User: Which surface of the target does this binder cover? The target is an enamine deaminase RidA (YjgF/YER057c/UK114 family) from Actinomycetota, and the binder is an 89-residue minibinder.

Target: MMEPEPRPLPPEELPPNPMLPTPHTLINPPELGPPVGFSHAVVTAPGTLVHLAGQIGSGADGRVAAAGLTDQFDLALANVVTAVRAAGAAPEHLVSLTVYTTDVPGYRVAAGELGRVYRRHLGRHYPAMALFGVTDLYDPEALVELVGLAVIPD

Starting binder: SEEEEEKERLILEDVEDVLDQVLEWVQQNPEQIKEMAGSPEGIEKFLDGVVAQAIKPILYILVGASPKVIKKAFELVAEYRQLFLKVLQ

Advisor: It covers a proline-rich stretch, target P30 to G37, and an arginine-rich area comprising R108, R116 and R119 in helices and R7 and R124 in loops. The binder's first helix makes most of the contacts, with help from the second. All structures here are computed, and the verdict on whether a change helps, harms or preserves binding also comes from calculation, not measurement.

User: What happens with E13K, E16D and D17H in the binder?

Advisor: Predicted binding is essentially unchanged, so the starting design remains the parent sequence. All three sit in the first helix. K13 gains a salt bridge to target E12, and D16 keeps the one to target R7. H17 trades aspartate's salt bridges with target R119 and R124 for a hydrogen bond to R119. Gains and losses may cancel.

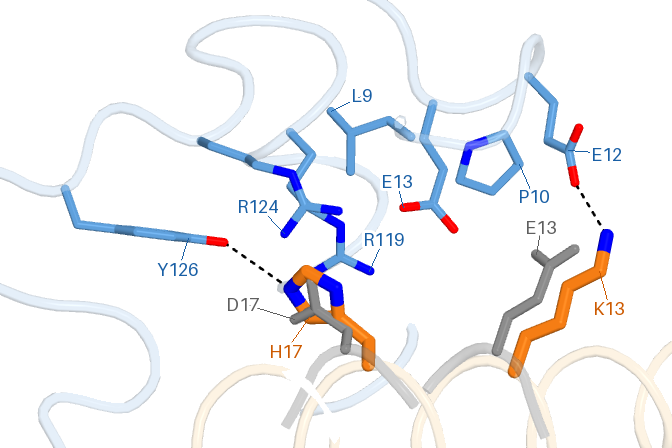
Binder D17H and E13K near target E12, R119 and R124, with old side chains gray, new ones orange and target residues blue. The close-ups each come from a single predicted structure, whose polar contacts are dashed; the description keeps to bonds found in a majority of the models.

User: What about D17E with E24D?

Advisor: This mutant is predicted to boost binding and becomes the parent sequence. Binder E17 still lies against target R119, but its salt bridges now go to R7 and R124. Glutamate's extra methylene may help it reach among the arginines. Position 24 has no lasting target contact either way, making D17E the likelier contributor, though it is not isolated.

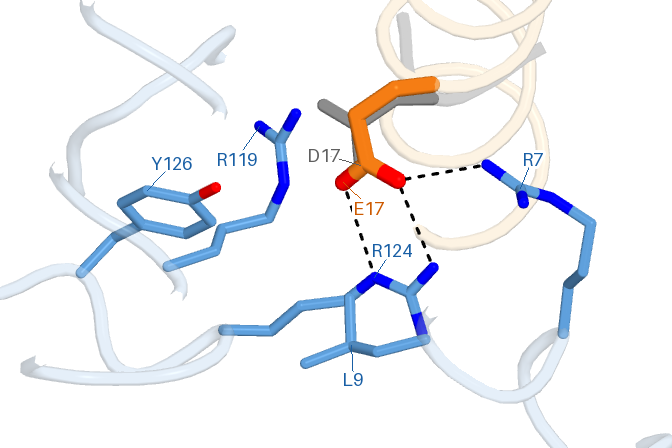
Binder D17E beside target R7, R119 and R124.

User: And D14N with D24G?

Advisor: The modelled interaction gets much weaker, and the mutant is dropped. No reliable bound arrangement emerges, so only the old contacts offer clues. Binder D14 touches target G112 and pairs with R116, a salt bridge that neutral asparagine cannot make. Glycine at 24 could also destabilize the first helix.

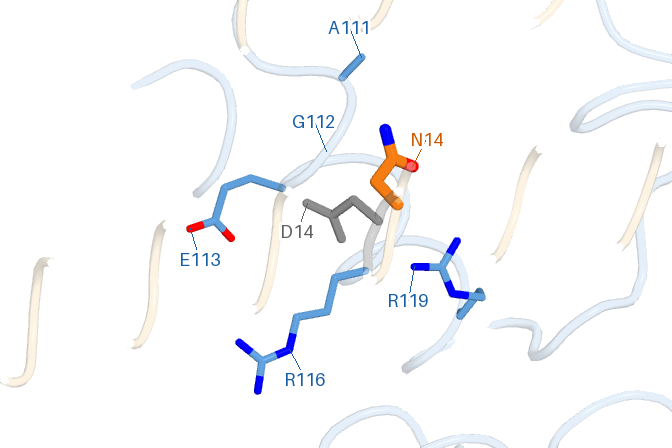
Binder D14N near target G112 and R116.

User: What does Q53F do alone?

Advisor: Predicted binding is stronger, and F53 joins the parent sequence. In the second helix, glutamine only grazes target G33 and P34, whereas phenylalanine rests against P34. Aromatic rings sit well on proline, which plausibly explains the gain. Binder W25 also gains a hydrogen bond to the target's N28 backbone, and binder I33 meets target P30.

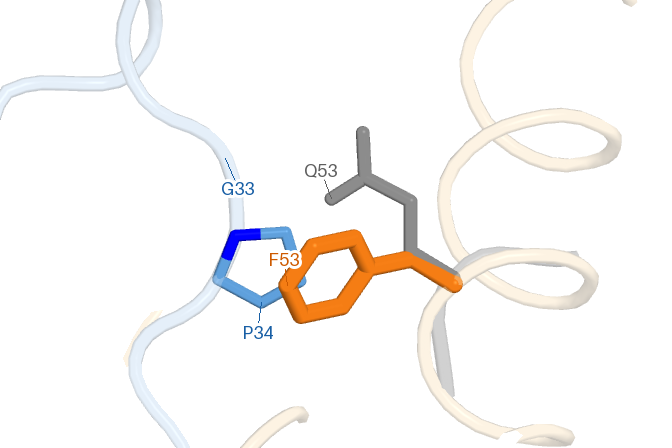
Binder Q53F beside target G33 and P34.

User: How does E17F with Q27E fare?

Advisor: The pair is predicted to diminish binding sharply and is not kept. Binder F17 lies against target R119, R124 and Y126 but cannot form glutamate's salt bridges. Binder E27 pairs with target R7, giving up glutamine's contact and backbone hydrogen bond with P4. Binder Q21 also loses its hydrogen bond to Y126. The new contacts appear to be poor replacements for these polar ones.

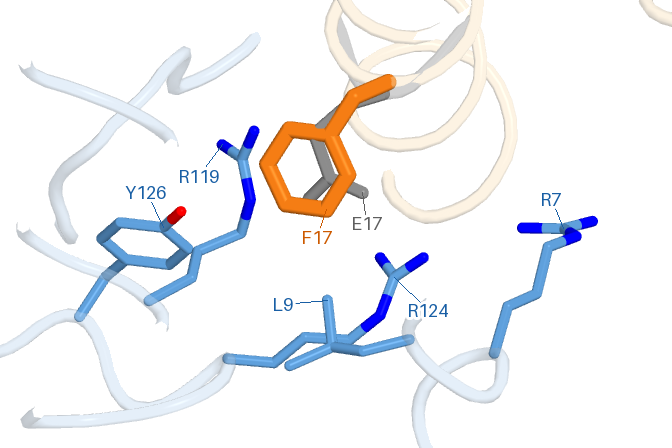
Binder E17F among target R119, R124 and Y126.

User: What about W25F, Q27I and Y60A?

Advisor: Predicted binding is weaker, so the parent sequence stays. Binder F25 still covers target P30 and G33 to P35, but lacks the indole NH that can bond to the N28 backbone. Binder I27 likewise touches target P4 without hydrogen bonding. In the second helix, A60 only skims target R108, where tyrosine makes firm contact. Any of these losses could matter.

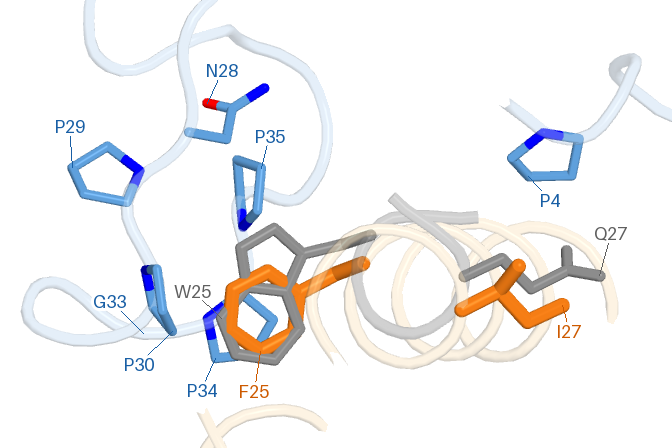
Binder W25F and Q27I near target P4, N28, P30 and P34.

User: And L10E, E17D and D20E?

Advisor: The modelled interaction gets weaker, and none is retained. Binder E10 adds a salt bridge to target R116, D17 still pairs with R119 and R124, and E20 still pairs with R7. These contacts do not explain the decline, though evidently an added charge pair need not help.

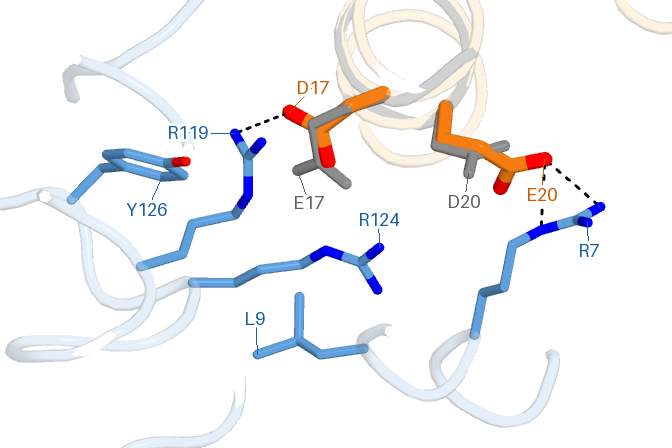
Binder E17D and D20E near target R7, R119 and R124.

User: What if E17D comes with N29P?

Advisor: That combination is predicted to diminish binding and is set aside. Binder D17 keeps its arginine partners, but P29 loses asparagine's contact with target P30. Proline also lacks a backbone NH and may distort the first helix. Either that or the shorter acid could be responsible.

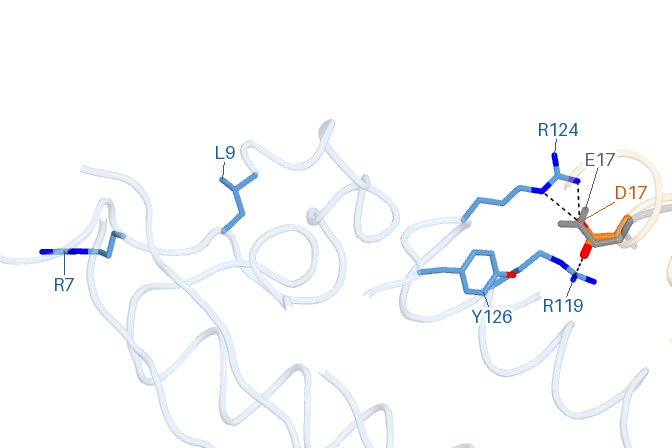
Binder E17D beside target R119 and R124.

User: What comes of binder P30A, P57L and V63T?

Advisor: Predicted binding is stronger, and all three enter the parent sequence. None of the old residues touches the target consistently. Now L57, in the second helix, makes a hydrophobic contact with target V36, and T63, in a loop, meets target V109. A30 stays out of contact. Replacing prolines may also steady the helices, but the credit cannot be divided.

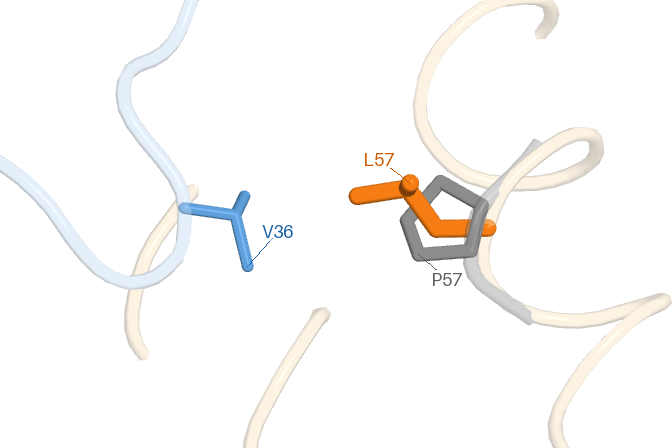
Binder P57L beside target V36.

User: How about L10V, E16L and F53Q?

Advisor: The modelled interaction gets stronger, making this mutant the parent sequence. Binder V10 keeps the contact with target R116, and L16 leans on R7 without the former salt bridge. The restored Q53 now sits against target P34, as does binder V50, while binder F46 reaches target P30 and Y60 reaches V109. A closer overall fit may be the reason. Phenylalanine at 53 seems dispensable here, although the reversal itself may not be what helps.

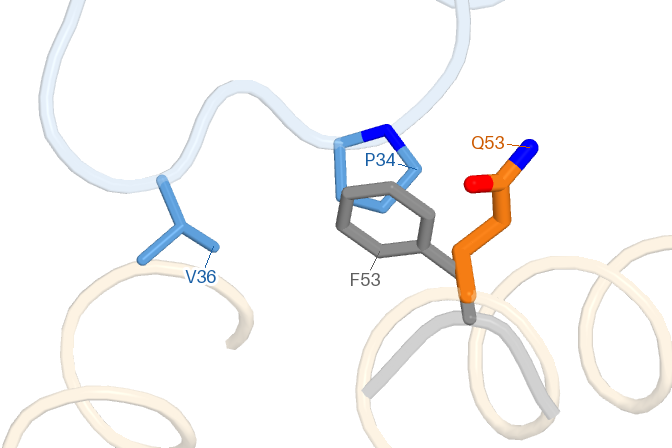
Binder F53Q near target P34 and V36.

User: What do Q27N, M36I and F46I do?

Advisor: They are predicted to diminish binding and are discarded. Binder I36 preserves methionine's contacts with target P30 and E31, but the shorter N27 only brushes P4. In the second helix, I46 no longer reaches target P30, and binder I33 loses it too. Thinner coverage of these prolines is a plausible cause.

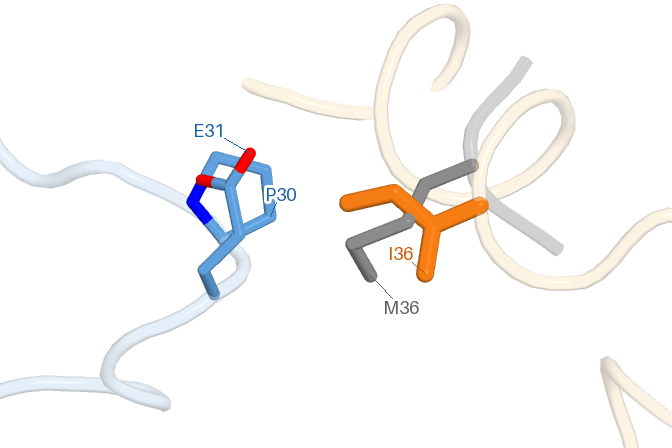
Binder M36I beside target P30 and E31.

User: And D14I, D20L and Y60A?

Advisor: Predicted binding is far weaker, so the parent sequence stands. Binder I14 touches target G112 but loses the salt bridge to R116. L20 abandons target R7 for L9, and A60 loses R108 and V109. The mutant removes both charge pairing and aromatic contact, and the damage may be shared.

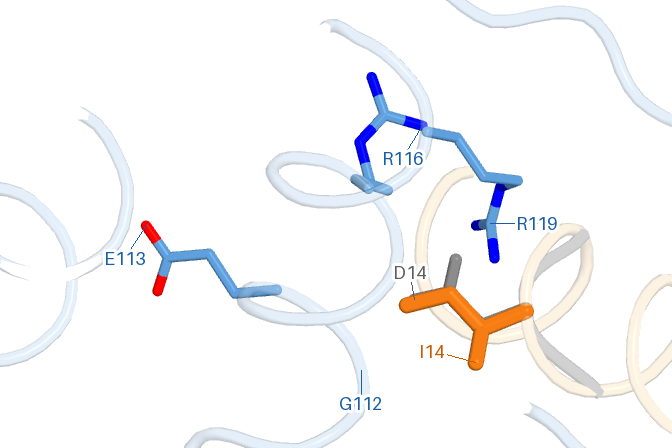
Binder D14I near target G112 and R116.

User: What about E17S, D20G and I61R?

Advisor: The modelled interaction gets weaker, and the mutant is not adopted. Binder S17 hydrogen bonds to target R119 but loses the salt bridge to R124, and G20 has no side chain for R7. In the second helix, R61 gains contact with target A111. Removing acids and adding a positive charge probably suits this arginine-rich area poorly.

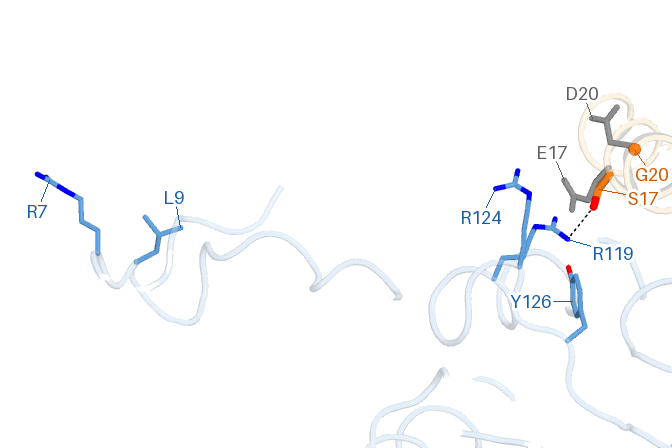
Binder E17S and D20G near target R7, R119 and R124.

User: How do E13L, D14L and Y60W fare?

Advisor: They are predicted to diminish binding greatly, leaving the parent sequence in place. Binder L13 hardly reaches target P10, like the glutamate before it. L14 still touches target G112 and R116 and removes a like-charge approach to target E13, but forfeits the salt bridge. W60 keeps R108 and loses V109. The lost charge at 14 is a shared suspect with the D14N and D14I mutants.

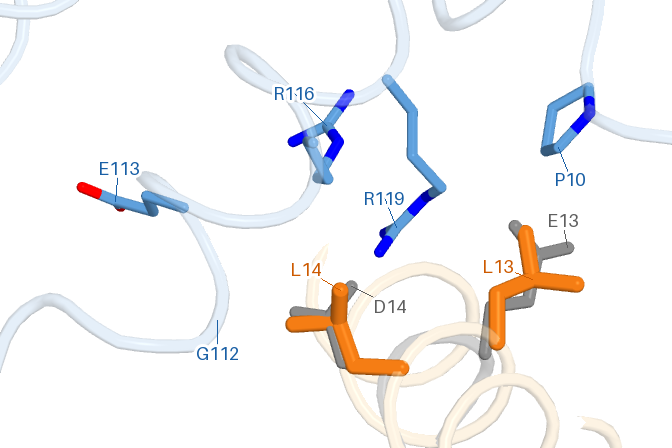
Binder D14L and E13L near target P10, G112 and R116.

User: And E17Q, I61T and K86R?

Advisor: Predicted binding is much weaker, and these are not kept. Binder Q17 still touches target R119, but its neutral amide cannot form the salt bridge to R124, which binder D24 picks up. T61 remains marginal, and R86, in the third helix, loses lysine's contact with target M1. Binder L16 and D20 also lose packing with R7, so the effect may extend beyond the missing charge.

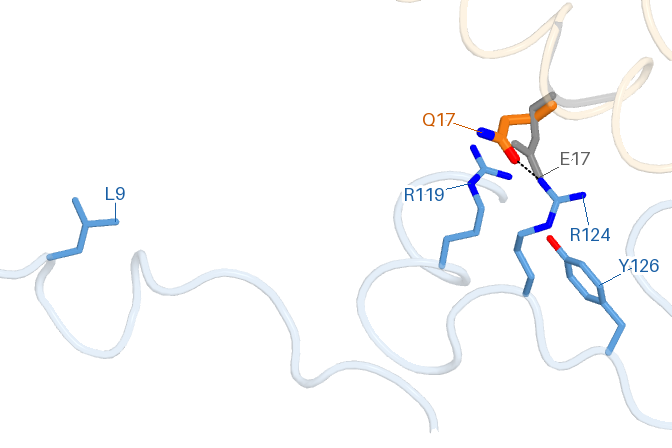
Binder E17Q beside target R119 and R124.

User: Which design is best overall?

Advisor: It is the parent sequence carrying L10V, E16L, D17E, E24D, P30A, P57L and V63T, with glutamine back at 53. Its predicted binding is far stronger than the starting design's, and its interface is modelled with confidence.

Final binder: SEEEEEKERVILEDVLEVLDQVLDWVQQNAEQIKEMAGSPEGIEKFLDGVVAQAIKLILYILTGASPKVIKKAFELVAEYRQLFLKVLQ

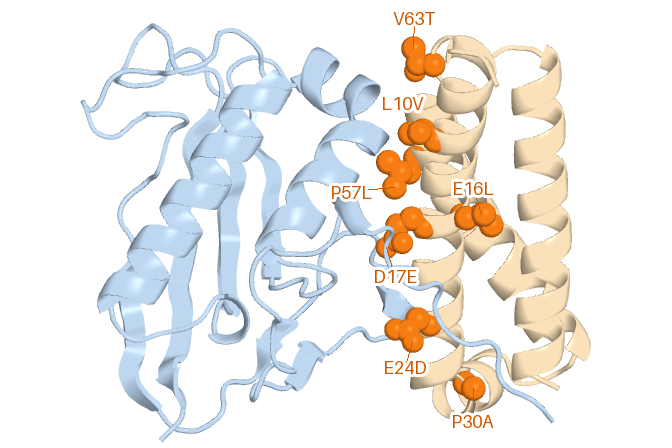
The whole final complex, with the target pale blue, the binder pale orange and side chains that differ from the start as orange spheres.

User: What does this target want from a binder?

Advisor: The predictions favor acids on the first helix facing the arginines: binder D14 for target R116, E17 for R124 and R119, and D20 for R7. Every mutant replacing D14 or E17 fares worse, though always alongside other substitutions. Not every charge is needed, since histidine can stand in for the original aspartate at 17 in one mutant, and leucine serves at 16.

Over the proline-rich stretch, they favor broad, largely hydrophobic coverage: binder W25 across target P30 to P35, I33, M36 and F46 on P30, V22 and V50 on P34, and V18 and L57 on V36. Position 53 accommodates phenylalanine or glutamine, depending on context. Binder Q21 supplies hydrogen bonds to target G37 and Y126, Q27 reaches P4, and Y60 spans R108 and V109.

The predictions argue against combinations that neutralize the key acids, shrink the aromatic side chains at 25, 46 or 60, or put glycine or proline into the first helix.